# A nanobody against a DUF3828 protein

The target is a DUF3828 domain-containing protein from Acinetobacter.

Target sequence: MKLIIFICALFAVSNSFAESNPSFEDQYYRLLTKYIEAQTQGSDVYRYSDGSEVTNPADKIKIQAERDCKTWRANKAFTAHIVDNFKAYEASKDKPFFIKASKAEWTKDLKDLDDKLNNSENSCQ

Starting nanobody, numbered sequentially along the chain: QLQLVESGGGLVQAGGSMRLSCAASRNIANYIVGWHRQAPGKQRELVAKILVGVTPYADSVKGRFTISRDNTKNTVYLQMNSLKVEDTAVYYCAAKRMNGETYYWGQGTQVTVSS

Computed backbone of the complex, before any changes:
Amino acid sequence: MKLIIFICALFAVSNSFAESNPSFEDQYYRLLTKYIEAQTQGSDVYRYSDGSEVTNPADKIKIQAERDCKTWRANKAFTAHIVDNFKAYEASKDKPFFIKASKAEWTKDLKDLDDKLNNSENSCQ
Amino acid sequence: QLQLVESGGGLVQAGGSMRLSCAASRNIANYIVGWHRQAPGKQRELVAKILVGVTPYADSVKGRFTISRDNTKNTVYLQMNSLKVEDTAVYYCAAKRMNGETYYWGQGTQVTVSS
């Protein structure tokens, strides 16, 4: 079993020429995972670090603001990776788990995220 | 504007299985879709999410629930196995365009697990 898998992996590596950018793809999946994990939208559960339930409305607002900033930072990191490496993205976007969108759409999303993070009312600095 | 309609809820015995469906009014390939649930007197909680095959789950449902997507039908599913009485809740489908701000919610479907 392991020897057969090892031989198949060696054949796959030796016969695959690098049309993809493995460094770009590995970072894409890492950032996508962090982006999805950062999504807390639609959760009404607020807890302090000790696990106790938050009942104070002012603390809920503060916690939600911190969640929003964390989400926007993760979204920006993911979206910026695509924009900054768009040729590698275009070469890979038909692969599994790739989100399909135009460069214009990714660029607009990045600008909107920058605007949110730089807005002083959001306190994300 | 996106509309979401849940179906498949009902009464089931503990240890049983049930499949929920969330039908979207348009293509949802670039949407994060999630199942949430709210038991009586409890806060609404995230159960599972899906975006392009990445599927994080709440710890309380890992190994028992499976979220999946059929983009040709604009539908997201929640397969629930080994159901427990504590899984009793109204289950809501929710979706957001990635990097969008607006969440769209379904009306909910009741799941009742009897002992």

Every structure and outcome here is computed by a structural model, so the effects are plausible predictions that have not been measured.

## The CDR2 patch and the CDR3 loop

Step 1. Leu51, in the binder's CDR2, rests against target Tyr35, Ile36 and Ile99. What's the verdict on aspartate in place of Leu51?

Prediction: Strongly unfavourable, with much weaker binding. The variant has no reliable position on the target, probably because burying a charge among hydrophobic side chains costs it contact with water. The starting design remains the reference, the best so far, on which each edit is made and judged.

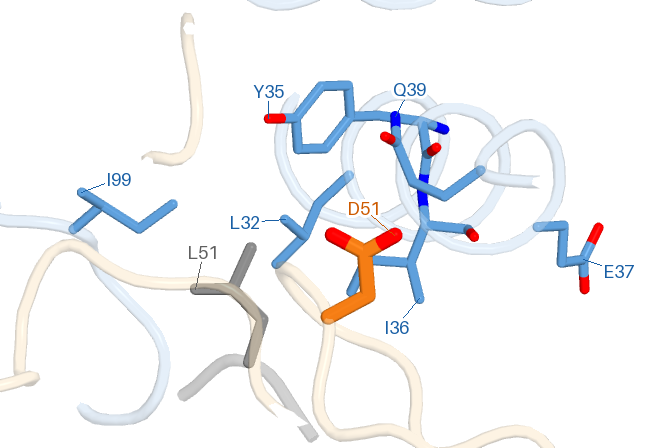
Aspartate in place of Leu51, laid onto the earlier pose, with the old side chain gray, the new one orange and target residues such as Tyr35, Ile36 and Ile99 blue. Here and below, any dashes link polar atoms that lie close in one sampled model; the description keeps to bonds found in a majority of the models.

Step 2. Asn99 in CDR3 hydrogen-bonds to target Asn75 and Thr79, touches Asp109, and bonds to Tyr35 through its backbone. Is complex formation favoured or disfavoured by leucine in place of Asn99?

Prediction: Disfavoured, and the reference stands. No dependable bound arrangement emerges. Leucine is similar in size, but its side chain cannot hydrogen-bond, which likely matters in these polar surroundings.

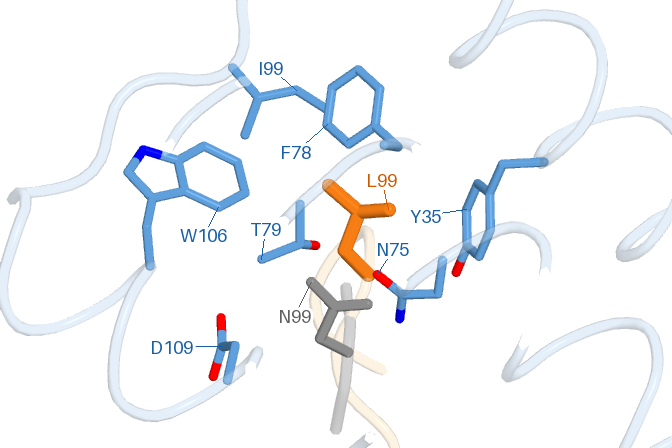
Leucine in place of Asn99, near target Asn75, Thr79 and Asp109.

Step 3. Pro56 in CDR2 touches target Ile36, while binder Asn99 has the polar partners just described. In what direction, if any, would methionine in place of Pro56 and serine in place of Asn99 move binding?

Prediction: Downward, so neither is kept. Met56 reaches target Ile36 and Thr40. Ser99 trades the old hydrogen bonds for ones to target Asp109 and Lys116, and binder Glu101 loses its salt bridge to that lysine. The rearranged polar network may be the cost, but either edit could be responsible.

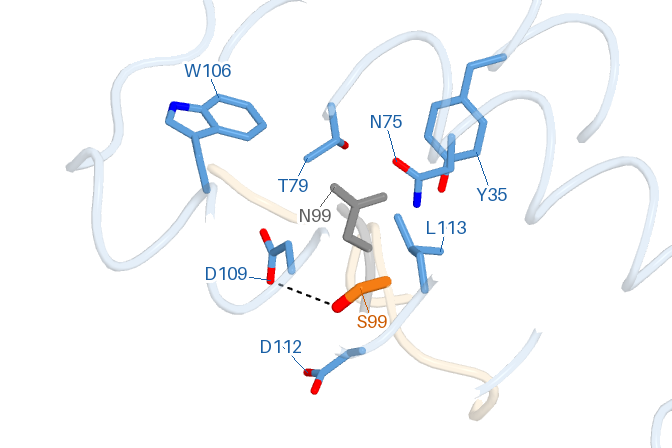
Serine in place of Asn99, near target Asn75, Asp109 and Leu113.

## CDR1 and CDR3 around target Tyr35

Step 4. Ile32 in CDR1 lies against target Tyr35 and Gln39, and Arg97 in CDR3 forms a salt bridge with target Asp109. What's the verdict on valine in place of Ile32 and serine in place of Arg97?

Prediction: Neutral. Binding is about the same, and the reference stays. Val32 keeps the old contacts and adds target Ile36 and Gln41, while Ser97 finds no lasting partner. Either the salt bridge contributes little or valine makes up for its loss.

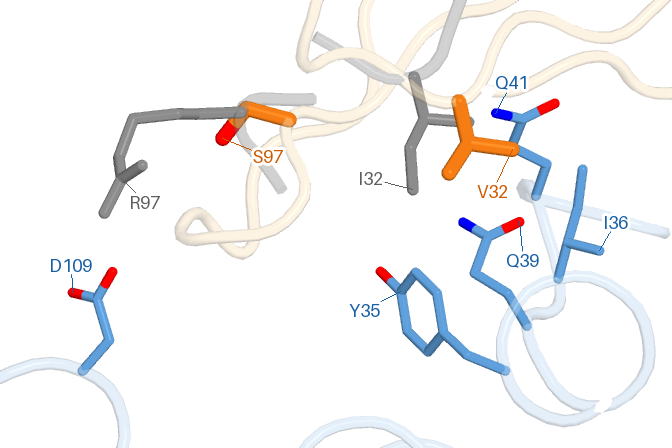
Valine in place of Ile32 and serine in place of Arg97, with target Tyr35, Gln39, Gln41 and Asp109.

Step 5. Met98 in CDR3 sits among target Tyr35, Phe78, Ile99 and Trp106. Is complex formation favoured or disfavoured by tyrosine in place of Met98?

Prediction: Favoured, and this becomes the reference. Tyr98 lies against target Ile99 and Trp106, and its backbone hydrogen-bonds to Tyr35. Binder Lys96 and Tyr103 gain hydrogen bonds to target Tyr35 and Gln39, respectively, though binder Asn99 loses its bond to target Asn75. A rigid ring may fit this hydrophobic site better than flexible methionine.

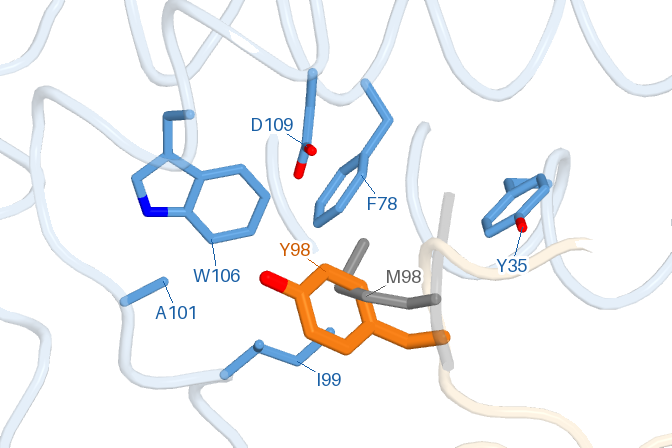
Tyrosine in place of Met98, among target Tyr35, Phe78, Ile99 and Trp106.

Step 6. Asn30 in CDR1 only grazes target Ile99 and Lys100, whereas binder Tyr98 leans on target Ile99 and Trp106. Which way, if at all, would arginine in place of Asn30 and aspartate in place of Tyr98 move binding?

Prediction: Downward, and both are dropped. Arg30 touches target Ile99 and forms a salt bridge with Asp109, but binder Asp98 offers only backbone hydrogen bonds. Losing the ring's packing is the likelier cause, though the edits are not separated.

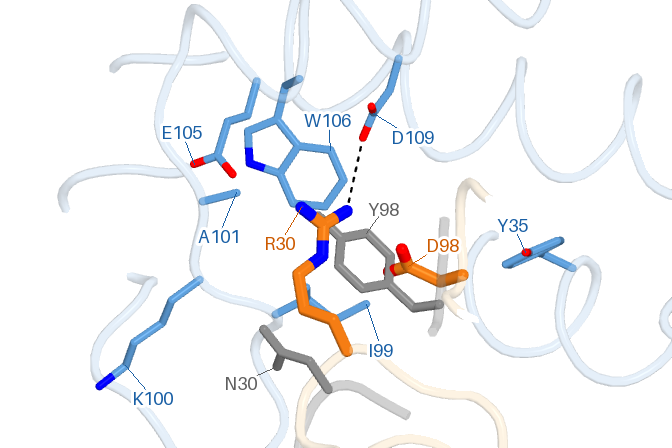
Aspartate in place of Tyr98 and arginine in place of Asn30, with target Ile99, Trp106 and Asp109.

## Facing the target's helices

Step 7. Lys49 in CDR2 touches target Ile36 and hydrogen-bonds to the target backbone at Ile36 and Gln39. What's the verdict on histidine in place of Lys49?

Prediction: Strongly unfavourable, so lysine stays. The binder shifts, with His49 still on target Ile36 but now bonding to Thr33, and binder Tyr103 loses its bond to target Gln39. Histidine is shorter and mostly uncharged, so it probably cannot engage the backbone carbonyls as lysine does.

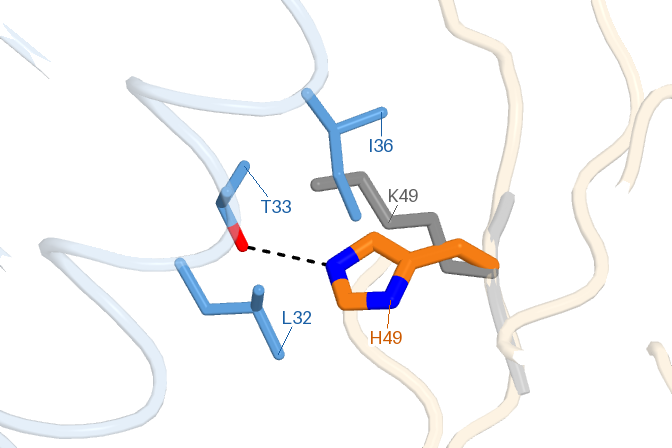
Histidine in place of Lys49, with the old binder laid onto the new pose beside target Leu32, Thr33 and Ile36.

Step 8. Binder Ile32 now fits against target Tyr35, Ile36 and Gln39. Is complex formation favoured or disfavoured by tyrosine in place of Ile32?

Prediction: Heavily disfavoured, and isoleucine is retained. Despite its size, Tyr32 merely brushes target Leu32, Tyr35 and Gln39. The space seems to suit a compact, branched side chain and to leave little room for a ring.

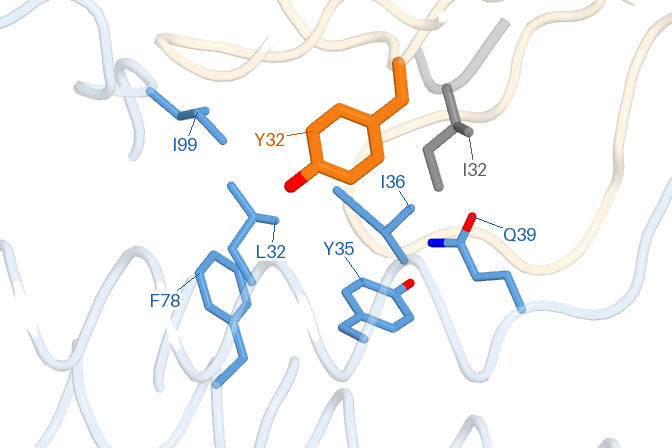
Tyrosine in place of Ile32, near target Leu32, Tyr35, Ile36 and Gln39.

Step 9. In this reference, binder Asn99 touches and hydrogen-bonds to target Asp109. In what direction, if any, would lysine in place of Asn99 move binding?

Prediction: Downward, leaving the reference unchanged. Lys99 forms a salt bridge with target Asp109, but binder Glu101 loses its hydrogen bond to target Trp72. The charge pair may not repay the cost of accommodating a long, flexible side chain.

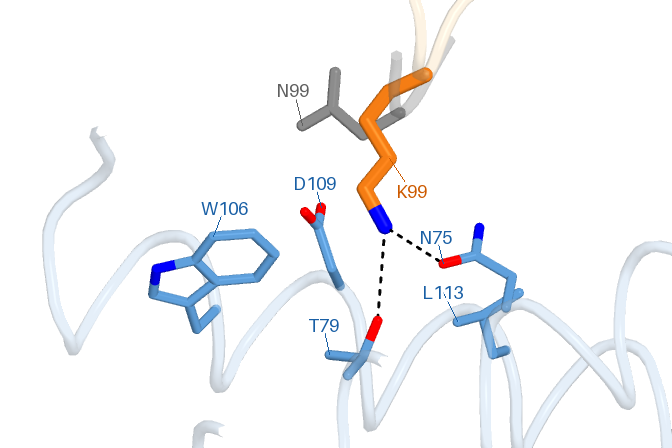
Lysine in place of Asn99, near target Trp106, Asp109 and Leu113.

Step 10. Val54 in CDR2 sits on a target helix at Leu32, Thr33 and Ile36. What's the verdict on aspartate in place of Val54?

Prediction: Unfavourable, with far weaker binding, so valine stays. The binder can no longer be placed with confidence. As at binder position 51, a carboxylate is probably a poor match for a largely hydrophobic surface.

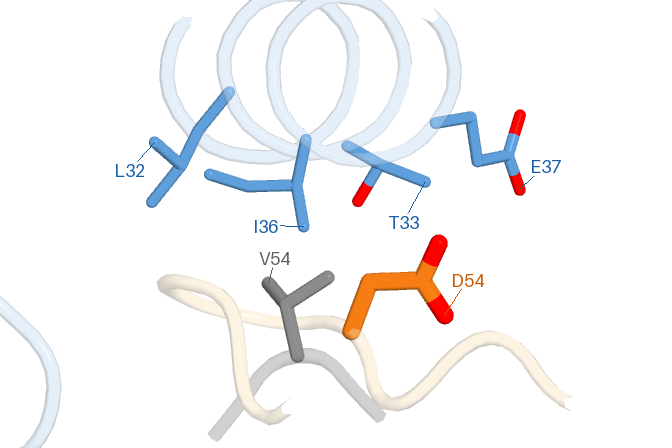
Aspartate in place of Val54, laid onto the earlier pose beside target Leu32, Thr33 and Ile36.

## Around target Gln41 and Trp106

Step 11. Lys96 in CDR3 hydrogen-bonds to target Tyr35 and touches Gln39, while binder Tyr98 rests on target Ile99 and Trp106. Is complex formation favoured or disfavoured by asparagine in place of Lys96 and phenylalanine in place of Tyr98?

Prediction: Favoured, and both edits enter the reference. Phe98 keeps the contacts tyrosine made. Asn96 hydrogen-bonds to target Gln41, which also gains bonds to binder His36 and the backbone of binder Ile32. A shorter residue at 96 may let that glutamine settle in, although this step alone cannot assign credit.

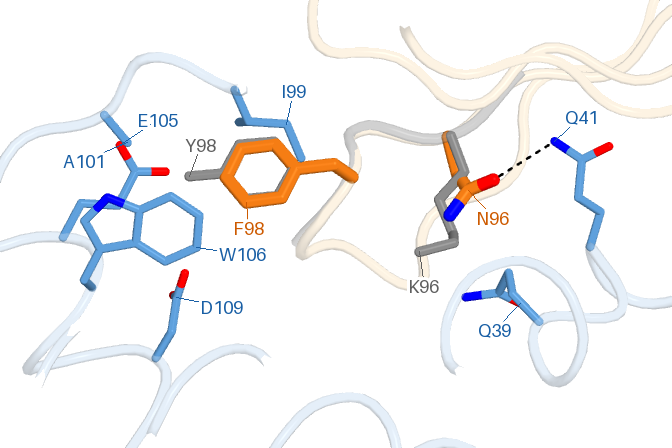
Phenylalanine in place of Tyr98 and asparagine in place of Lys96, with target Gln39, Gln41, Ile99 and Trp106.

Step 12. Binder Ile32 now touches target Ile36, Gln39 and Gln41, and binder Asn99 hydrogen-bonds to target Glu105 and Asp109. Which way, if at all, would tyrosine in place of Ile32 and serine in place of Asn99 move binding?

Prediction: Sharply downward, and neither is kept. There is no trustworthy complex to inspect. Tyrosine alone is very costly in step 8 and could explain this result, leaving serine's share unknown.

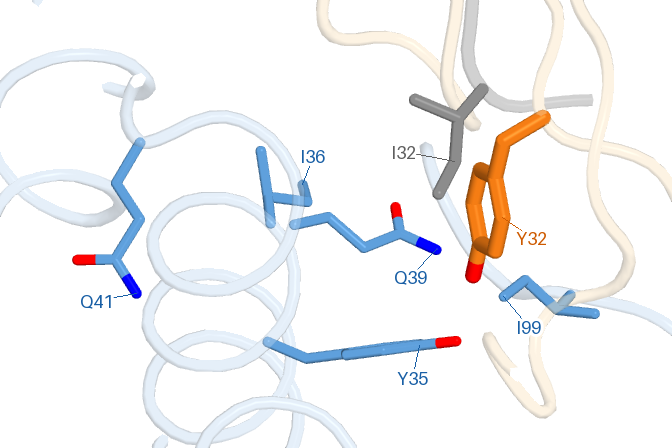
Tyrosine in place of Ile32, near target Ile36, Gln39 and Gln41.

Step 13. Binder Phe98 contacts target Ile99 and Trp106, and its backbone bonds to target Tyr35. What's the verdict on tyrosine in place of Phe98?

Prediction: Favourable: binding improves, and this becomes the reference. The contacts are the same, so they do not explain the hydroxyl's benefit. Since tyrosine outperforms phenylalanine here, the gain in step 11 likely comes from binder Asn96.

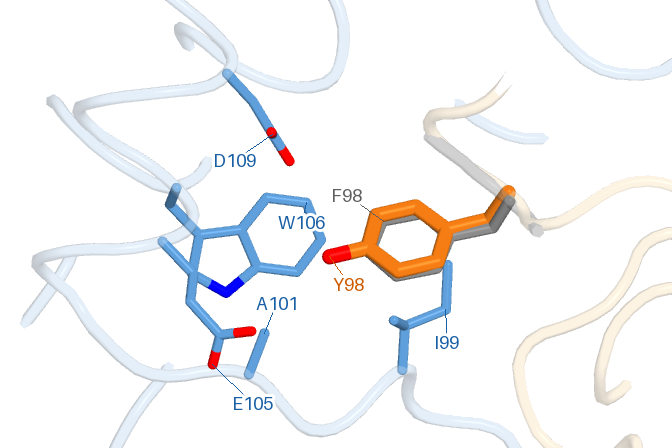
Tyrosine in place of Phe98, near target Ile99, Glu105, Trp106 and Asp109.

## The rim and the centre

Step 14. Gly53 in CDR2 makes only glancing contact with target Phe97. Is complex formation favoured or disfavoured by isoleucine in place of Gly53?

Prediction: Disfavoured, so glycine stays. Ile53 reaches target Tyr29, Pro96 and Phe97, but binder Ile32 and His36 lose their hydrogen bonds to target Gln41, and binder Lys49 loses its bond to target Glu37. Bulk at the rim may ease the binder away from its central contacts.

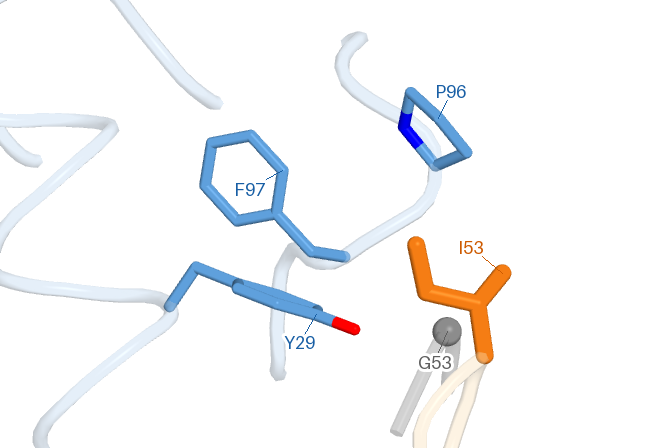
Isoleucine in place of Gly53, with target Tyr29, Pro96 and Phe97.

Step 15. Gly100 in CDR3 scarcely reaches target Gln39. In what direction, if any, would asparagine in place of Gly100 move binding?

Prediction: No clear direction; it stays about level, and the reference holds. Asn100 has no persistent target contact and probably faces solvent. Elsewhere, binder His36 gains a hydrogen bond to target Ser43, while binder Ile32 and Lys49 give up some contact.

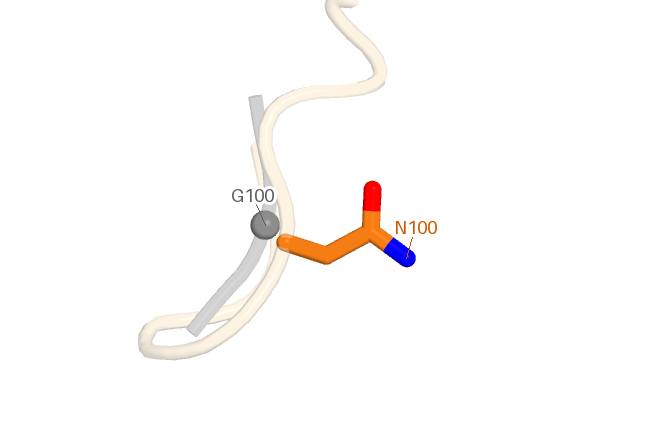
Asparagine in place of Gly100, with no target residue close enough to draw.

Step 16. Binder Ile32 nestles among target Tyr35, Ile36, Gln39 and Gln41. Tyr103 in CDR3 hydrogen-bonds to target Gln39 and covers Gln41 and Gly42. What's the verdict on phenylalanine in place of Ile32 and histidine in place of Tyr103?

Prediction: Strongly unfavourable, and both are set aside. Phe32 still touches target Tyr35, Ile36 and Gln39 but loses Gln41, and binder His103 holds no steady contact. Binder Gly34 and His36 also lose their bonds to target Gln41. Loosening the grip on that glutamine probably explains the drop, and either edit may contribute.

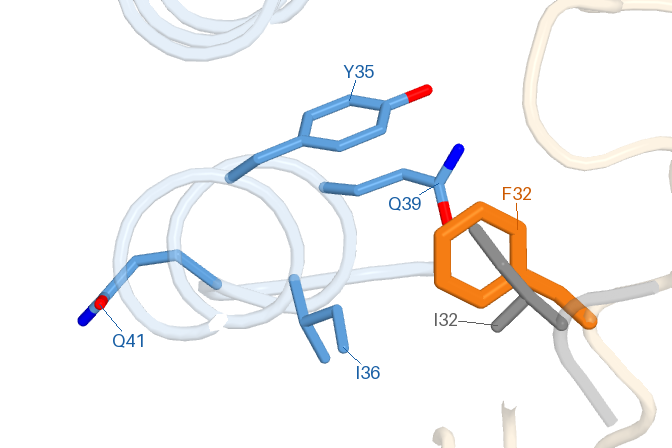
Phenylalanine in place of Ile32, with target Tyr35, Ile36, Gln39 and Gln41.

Step 17. Binder Tyr98 lies on target Ile99 and Trp106, its backbone bonded to target Tyr35. Is complex formation favoured or disfavoured by isoleucine in place of Tyr98?

Prediction: Heavily disfavoured, so tyrosine stays. Ile98 touches target Tyr35 and Ile99 but loses Trp106 and the backbone hydrogen bond. Hydrophobicity alone seems insufficient, and a short, branched side chain probably lacks the necessary reach.

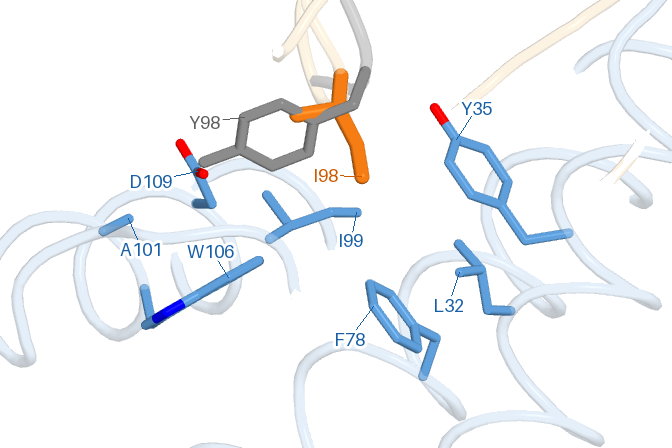
Isoleucine in place of Tyr98, among target Tyr35, Phe78, Ile99 and Trp106.

## The interface as a whole

The best design is the reference from step 13, with asparagine in place of Lys96 and tyrosine in place of Met98. It is predicted to bind far better than the start, through a confidently modelled interface.

Final sequence: QLQLVESGGGLVQAGGSMRLSCAASRNIANYIVGWHRQAPGKQRELVAKILVGVTPYADSVKGRFTISRDNTKNTVYLQMNSLKVEDTAVYYCAANRYNGETYYWGQGTQVTVSS

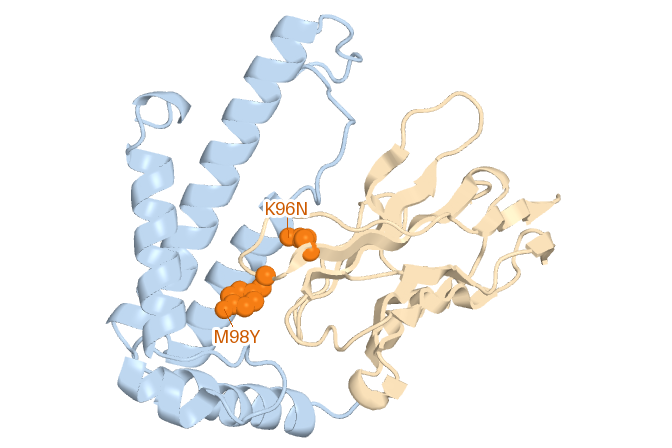
The whole final complex, with the target pale blue, the binder pale orange and the side chains that differ from the start as orange spheres.

The predictions favour an aromatic ring at binder position 98, preferably tyrosine, against target Ile99 and Trp106. They favour asparagine at 96, which joins binder Ile32, His36 and Tyr103 around target Gln41. In CDR2, hydrophobic Leu51 and Val54 suit the surface around target Ile36, and binder Lys49 reaches the nearby target backbone. At binder position 99, asparagine suits the polar site by target Asp109 better than leucine or lysine.

The same predictions argue against aspartate at binder positions 51 and 54, a ring at 32, histidine at 49, and isoleucine at 53 or 98. They also discourage adding a salt bridge or rim contact at the expense of established hydrogen bonds, especially those around target Gln41.